# Substitutions in a minibinder against a Tindallia universal stress protein

The target is a nucleotide-binding universal stress protein of the UspA family, from Tindallia.

Target sequence: MKLLVCVDGSKQGWKALNKAIEIASGCSINEVTLIHVYESVEKNYWIATGEGYYPTEEDFEKLKGLQQNMAEKRKKMLDECAAKFKEEGINPGILLEEGHPAHTIARIADDGNYDMIIMGNRGLGGLKKIFLGSVSNAVIQETKASVLVVK

Starting binder sequence: SIELLAYLPPGKTVSKKELEEILKTAKELVKAINDDGIKPSEVEFAVGNIRFYPDPSNAPKGKPPDLTVEVNQ

This is the structural model for those sequences.
């Protein structure tokens, strides 16, 4: 059985990780991959009004700083997640992907022939209740893999 | 025993053979969750685009399940 465990550094993401470790350990599953999908900071930063806004040199340097900071945080978070699996004798694979979270997770799960995706009910982007679980719901509709949602 | 509520995807049909395989997988998953000490209220899952709720309180409100599956320990 191949597990794809979605992590995002949120409390719900950590909860999903802990349940994934319990399941993988209890079922003697050794093929585990941790995945984190992020959207481009550049995309969110350059969304301009209809005036054709273009960044200044100062804006560009600020963006580079944000990208570096986020890259370091993502790497640290993935290393912490992997360490928790290693404590249980499981050496997970690690994937860091840029793209739309649901589409990317579903594509990688299908292309990699993963049997099960484990994810939280919501992530860091779940600021309003009307968007609660939107990533997990979209993943369920877009993949042939089984999806376990940890609440 | 656990009463597992199942909801089929809207507008799609599932063959009897596919459904039997999906239900077998779902029952195995519920047993694994329970053996690991994970509470029914802590999870929901999908197999073959069929959504399963081990705890009825997490199921869609006002929608009767398409199937109810009893999973014995």
């Amino acid at each position: 059985m191949k597990l794809l465990v979605c992590v995002d550094g949120s409390k719900q993401g950590w909860k999903a990780l802990n349940k994934a470790i319990e399941i993988a350990s209890g079922c003697s599953i050794n093929e585990v991959t941790l995945i984190h999908v992020y959207e481009s900071v550049e995309k969110n930063y350059w969304i301009a009004t209809g005036e054709g806004y273009y960044p200044t040199e100062e804006d560009f340097e600020k963006l580079k700083g944000l990208q570096q900071n986020m890259a370091e945080k993502r790497k640290k978070m993935l290393d912490e997640c992997a360490a928790k699996f290693k404590e249980e004798g499981i050496n997970p694979g690690i994937l860091l992907e840029e793209g739309h979270p649901a589409h990317t997770i579903a594509r990688i799960a299908d292309d990699g022939n993963y049997d099960m995706i484990i994810m939280g009910n919501r992530g860091l982007g779940g600021l309003k209740k009307i968007f609660l679980g939107s990533v997990s719901n979209a993943v369920i509709q877009e993949t042939k893999a089984s999806v376990l949602v940890v609440k | 025993s656990i009463e597992l509520l199942a909801y089929l995807p809207p507008g799609k049909t599932v063959s009897k053979k596919e459904l039997e395989e999906i239900l077998k997988t779902a029952k195995e998953l519920v047993k694994a969750i329970n053996d690991d000490g994970i509470k029914p209220s802590e999870v929901e899952f999908a197999v073959g685009n069929i959504r399963f709720y081990p705890d009825p309180s997490n199921a869609p409100k006002g929608k009767p399940p398409d199937l109810t599956v009893e999973v014995n320990q």

All structures and changes in binding described here are computed predictions, not measurements.

1. D35K reverses a charge on the binder's first helix, where Asp35 has no steady contact with the target. The variant ranks lower than the starting design, which remains the working design. Lys35 cannot be placed reliably, and the contacts do not explain the drop.

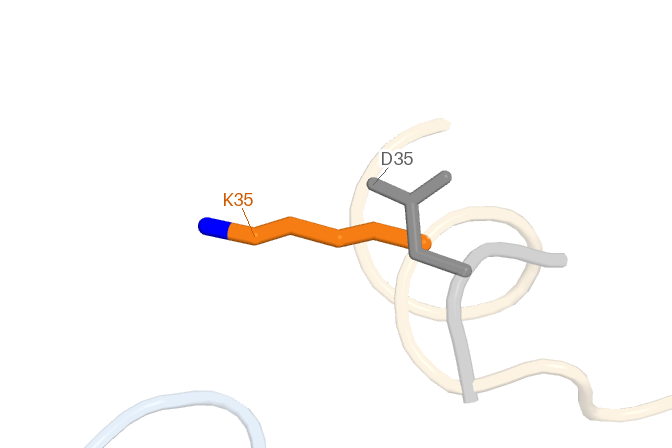
D35K, with the old side chain in gray and the new one in orange; target residues, blue in other close-ups, are too distant to be drawn. Each close-up shows one of several predicted models, with close polar atoms joined by dashes; the text goes by what most predictions agree on, which may be fewer bonds.

2. R51F puts an aromatic ring on the binder's third strand, where Arg51 hydrogen-bonds to target Asn137 and rests against Ile140. The substitution is predicted to be damaging and is dropped. No dependable pose emerges, but a phenylalanine side chain cannot form that hydrogen bond and may suit this partly polar site poorly.

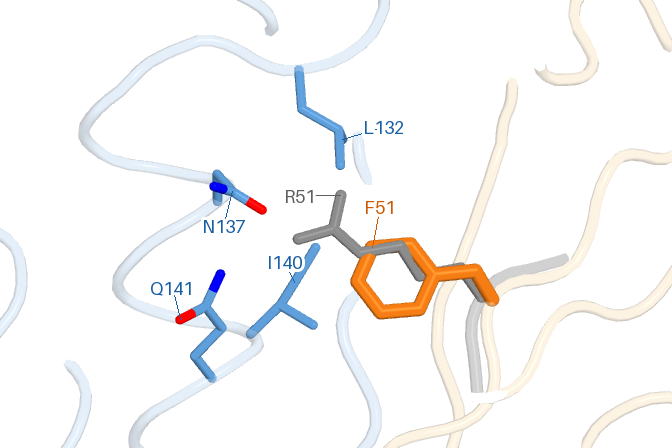
R51F beside target Leu132, Asn137, Ile140 and Gln141.

3. I33Y replaces Ile33, a residue of the binder's first helix that only grazes target Leu148. This variant ranks lower, so isoleucine stays. The bound arrangement is uncertain; one possibility is that the tyrosine hydroxyl is poorly accommodated among nonpolar side chains.

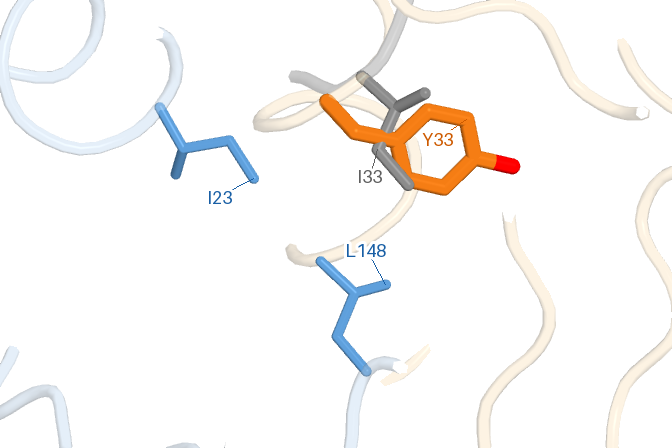
I33Y with target Ile23 and Leu148.

4. R51E swaps binder Arg51, the partner of target Asn137 and Ile140, for an acid. The change is predicted to be damaging and is not kept. Its contacts cannot be assigned with confidence, though a negative charge may be unwelcome beside this target helix.

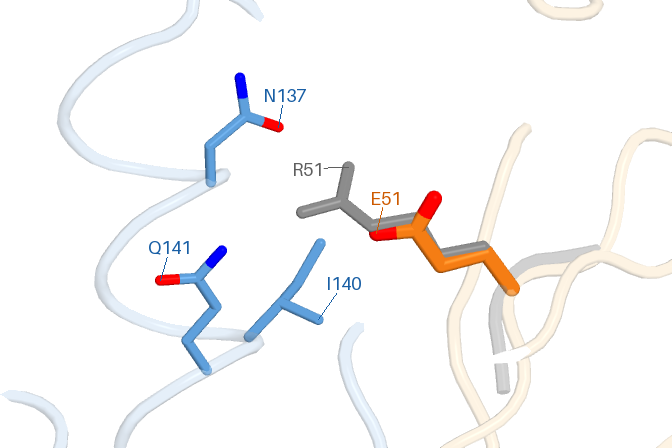
R51E laid onto the earlier design's pose, near target Asn137, Ile140 and Gln141.

5. E44Y alters the binder's second strand. There Glu44 makes a backbone hydrogen bond with target Val149, lies against Val149 and Lys151, and forms a salt bridge with that lysine. The variant ranks lower and is set aside. Its pose is unreliable, but loss of the charge pair is a likely cost.

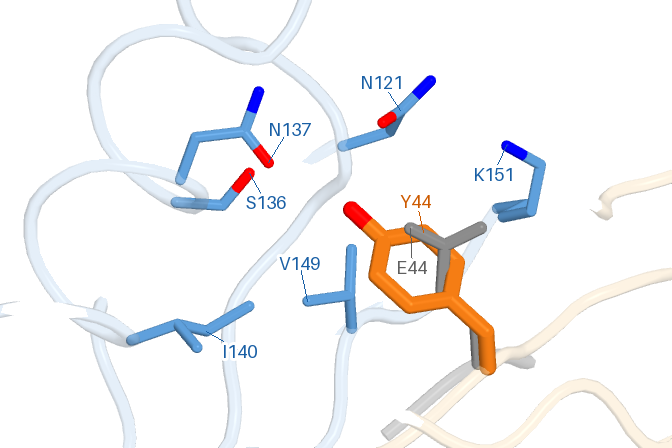
E44Y laid onto the earlier design's pose, with target Asn121, Ser136, Asn137, Ile140, Val149 and Lys151.

6. A46S adds a hydroxyl to Ala46, on the same binder strand, which touches target Ile140 and shares a backbone hydrogen bond with Val147. Serine is predicted to be damaging, and alanine is retained. No clear pose is obtained; a polar group may be a poor neighbor for the hydrophobic isoleucine.

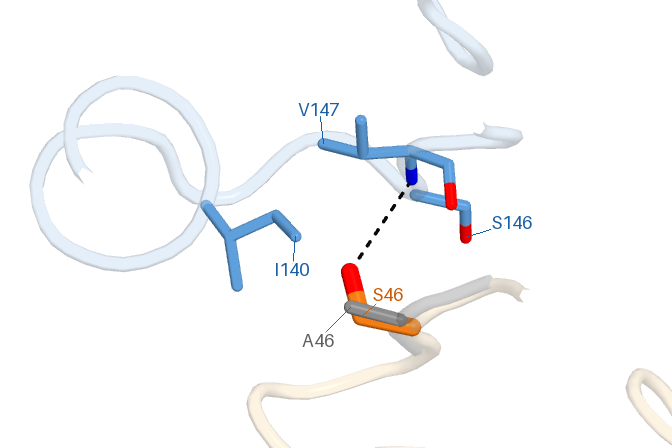
A46S next to target Ile140, Ser146 and Val147.

7. A32M lengthens Ala32 on the binder's first helix, which just brushes target Cys27. The variant ranks far higher and becomes the working design. Met32 packs against target Ile23, Cys27 and Met116, so the gain probably comes from covering hydrophobic surface that alanine is too short to reach.

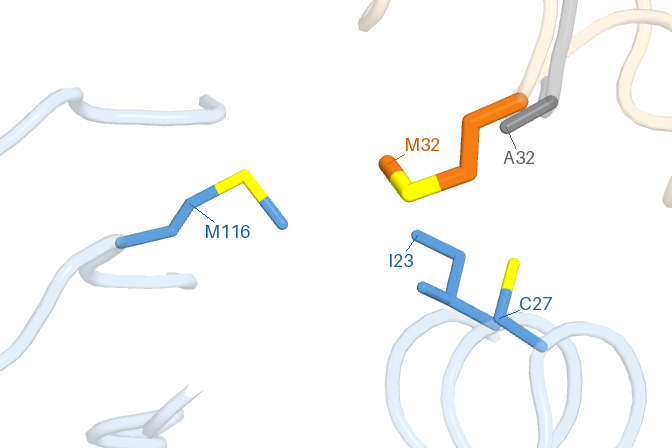
A32M with target Ile23, Cys27 and Met116.

8. F45Y adds a hydroxyl to Phe45, which extends from the binder's second strand onto target Leu148. It is predicted to be severely damaging relative to the working design and is discarded. The new ring has no trustworthy position, but burying a hydroxyl without a hydrogen-bond partner could account for the penalty.

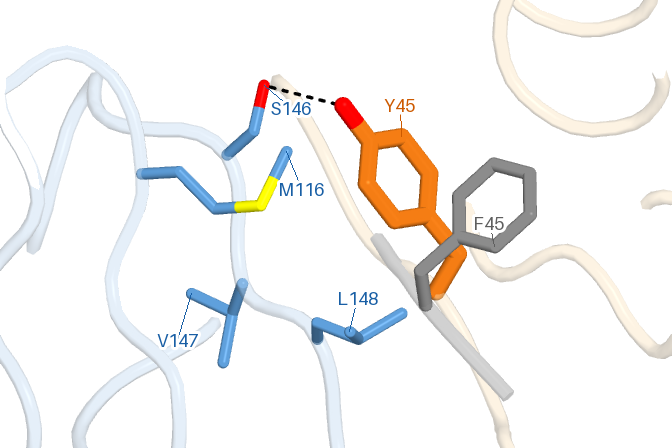
F45Y among target Met116, Ser146, Val147 and Leu148.

9. I38Y changes a binder loop residue, Ile38, that sits against Lys19 and Ile23 on a target helix. The variant ranks far lower and is not carried forward. With its pose unresolved, a tentative reading is that the long, polar-tipped ring fits badly where a compact aliphatic group lay.

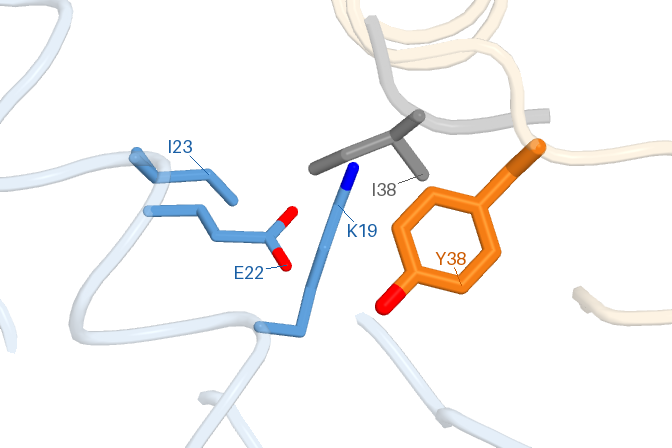
I38Y beside target Lys19, Glu22 and Ile23.

10. N58P places proline in a binder loop where Asn58 contacts target Lys151. The substitution is predicted to be highly damaging, so asparagine stays. The complex is not modelled with confidence. Proline restricts the backbone and removes its amide hydrogen, which may distort the loop.

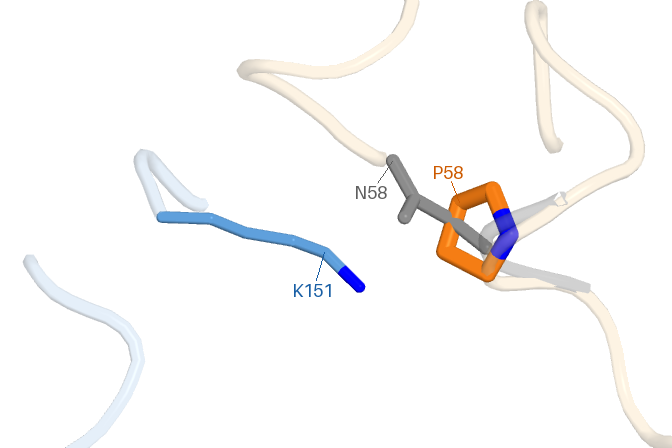
N58P and target Lys151.

11. D36A removes a carboxylate from the binder's first helix, where Asp36 lightly touches target Glu22, Ile23, Gly26 and Cys27. The change is predicted to be strongly advantageous and joins A32M in the working design. Ala36 settles against target Ile23, while binder Ile33 gains packing with target Leu148 and binder Met32 loses it with target Met116. The aspartate was probably unfavorable both near the like-charged Glu22 and against the nonpolar Ile23.

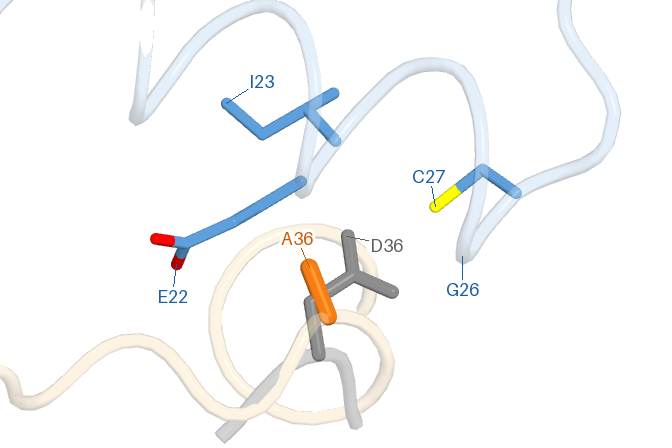
D36A with target Glu22, Ile23, Gly26 and Cys27.

12. I33F enlarges Ile33 on the binder's first helix, now resting on target Leu148. The variant ranks about level with the working design, which is kept. Phe33 reaches target Ile23, Met116 and Leu148, but binder Ala36 loses its packing against Ile23, so the effects may cancel. The contrast with I33Y points to the hydroxyl as the difficulty there, although that variant was made in the starting design.

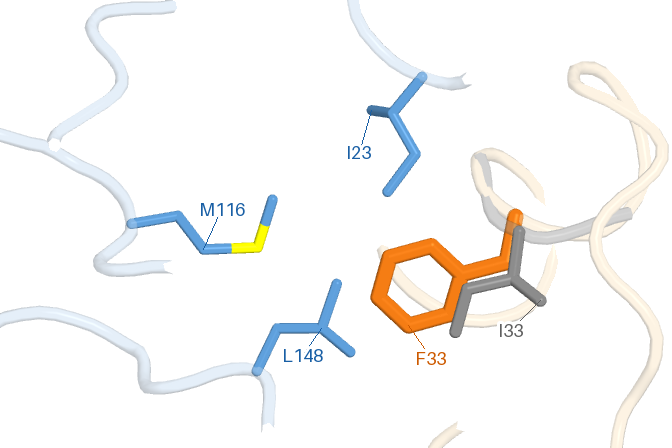
I33F among target Ile23, Met116 and Leu148.

13. A36G strips the methyl group from binder Ala36, which lies against target Ile23. Glycine is predicted to be tolerated, with no clear gain, and is not adopted. Gly36 only skims target Glu22 and Ile23; binder Val43 picks up target Val150, and binder Glu42 stops packing against target Lys19. Since glycine serves about as well as alanine, the benefit of D36A likely comes mostly from removing the aspartate.

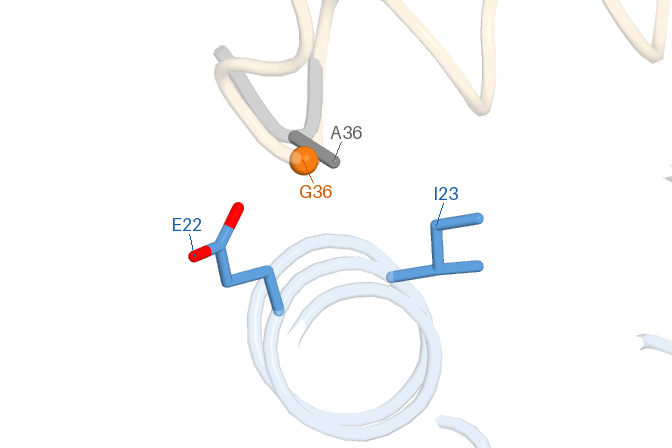
A36G near target Glu22 and Ile23.

14. M32I introduces a branched side chain at binder Met32, which in the working design touches target Met1 and Cys27. The ranking is essentially unchanged, and methionine stays. Ile32 meets the same target residues, suggesting that hydrophobic bulk beyond alanine matters more here than exact shape.

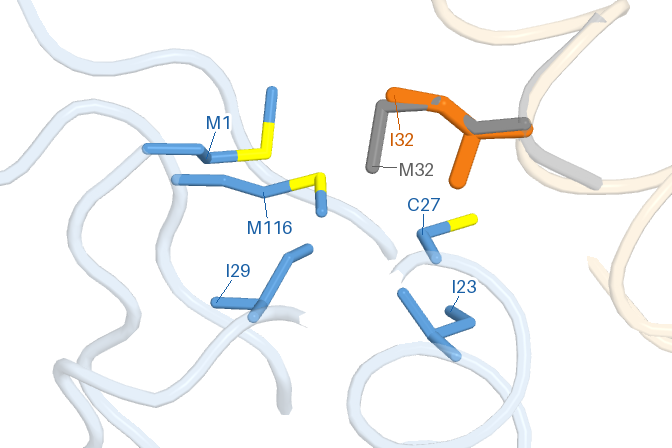
M32I with target Met1, Ile23, Cys27, Ile29 and Met116.

15. A46L enlarges Ala46 on the binder's second strand, which contacts target Ile140 and pairs with the backbone of Val147. The variant ranks lower and is dropped. Leu46 keeps the backbone hydrogen bond but leans on Val147 instead of Ile140, and binder Ile33 loses its packing with target Leu148. The extra bulk may shift the binder; taken with A46S, this suggests a site suited to a small, nonpolar residue.

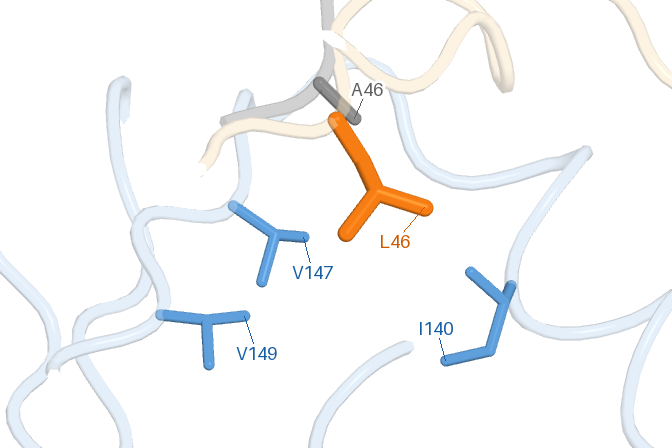
A46L beside target Ile140, Val147 and Val149.

16. R51Q puts a neutral amide at binder Arg51, whose contact in the working design is the hydrogen bond to target Asn137. The substitution is predicted to be tolerated, leaving the working design as it is. Gln51 lacks that bond and only grazes target Ile140, and binder Glu44 loses its packing against target Val149. Neither the bond nor the positive charge therefore seems essential here. Glutamine may pass because it is polar without being acidic, though R51F and R51E were made in the starting design, which could be less forgiving.

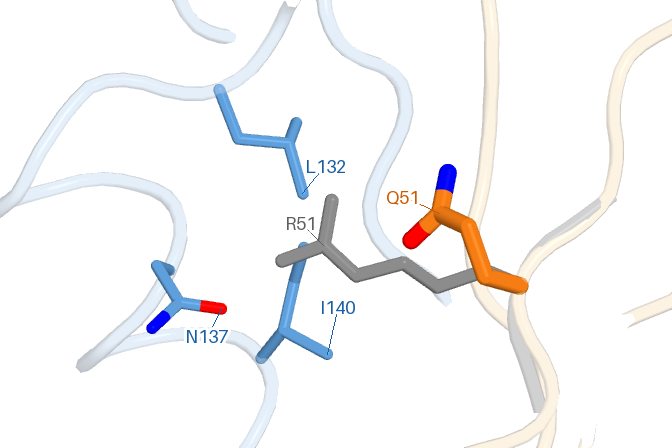
R51Q with target Leu132, Asn137 and Ile140.

17. F45R exchanges the ring of binder Phe45, which lies on target Leu148, for a long, charged side chain. The variant ranks far lower, and phenylalanine is retained. No reliable pose is found, but as with F45Y, the likely problem is a polar group in a hydrophobic contact.

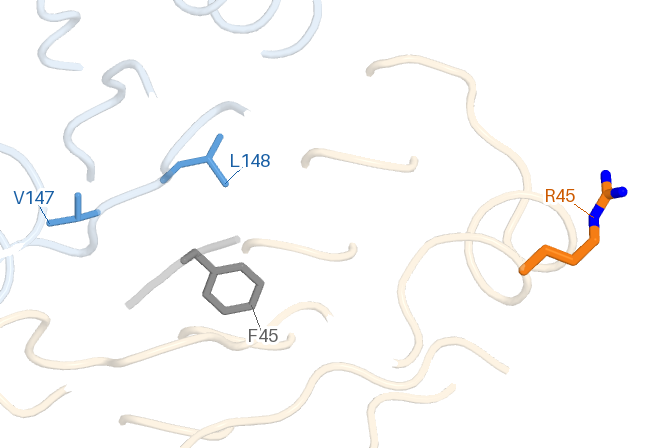
F45R laid onto the earlier design's pose, with target Val147 and Leu148.

The best design overall is A32M+D36A, which ranks far higher than the start and has a confidently predicted interface.

Final binder sequence: SIELLAYLPPGKTVSKKELEEILKTAKELVKMINDAGIKPSEVEFAVGNIRFYPDPSNAPKGKPPDLTVEVNQ

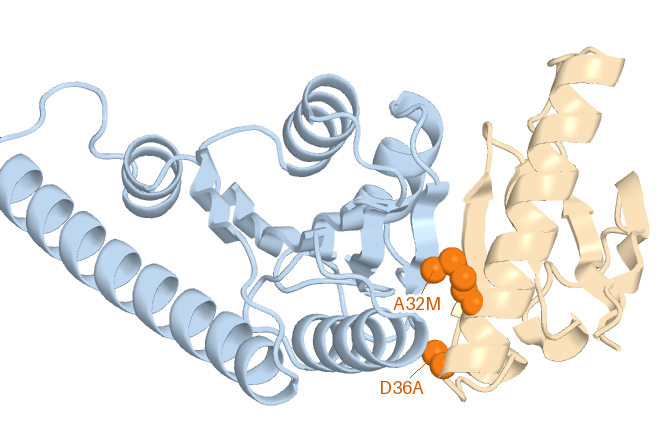
The whole final complex, with the target in pale blue, the binder in pale orange and the side chains changed by A32M+D36A as orange spheres.

The predictions favor a binder that pairs with the target's last strand and covers the hydrophobic surface beside it. Binder Glu42, Glu44 and Ala46 make backbone hydrogen bonds to target Lys151, Val149 and Val147, respectively, and the glutamates form salt bridges with target Lys19 and Lys151. Binder Val43 and Phe45 cover target Leu148. Along this binder strand, the preferred side chains are an acid at 44, phenylalanine at 45 and a small nonpolar group at 46.

On the binder's first helix and the following loop, Leu29, Met32, Ile33, Ala36 and Ile38 meet a largely nonpolar patch that includes target Met1, Ile23, Cys27, Met116 and Leu148. The predictions favor methionine or isoleucine at binder position 32, isoleucine or phenylalanine at 33, alanine or glycine at 36, and isoleucine at 38. Near target Asn137, binder position 51 accepts arginine or glutamine.

The predictions most strongly disfavor alanine at binder position 32, aspartate at 36, tyrosine at 38, tyrosine or arginine at 45, and proline at 58. They also weigh against tyrosine at 33 or 44, lysine at 35, serine or leucine at 46, and phenylalanine or glutamate at 51.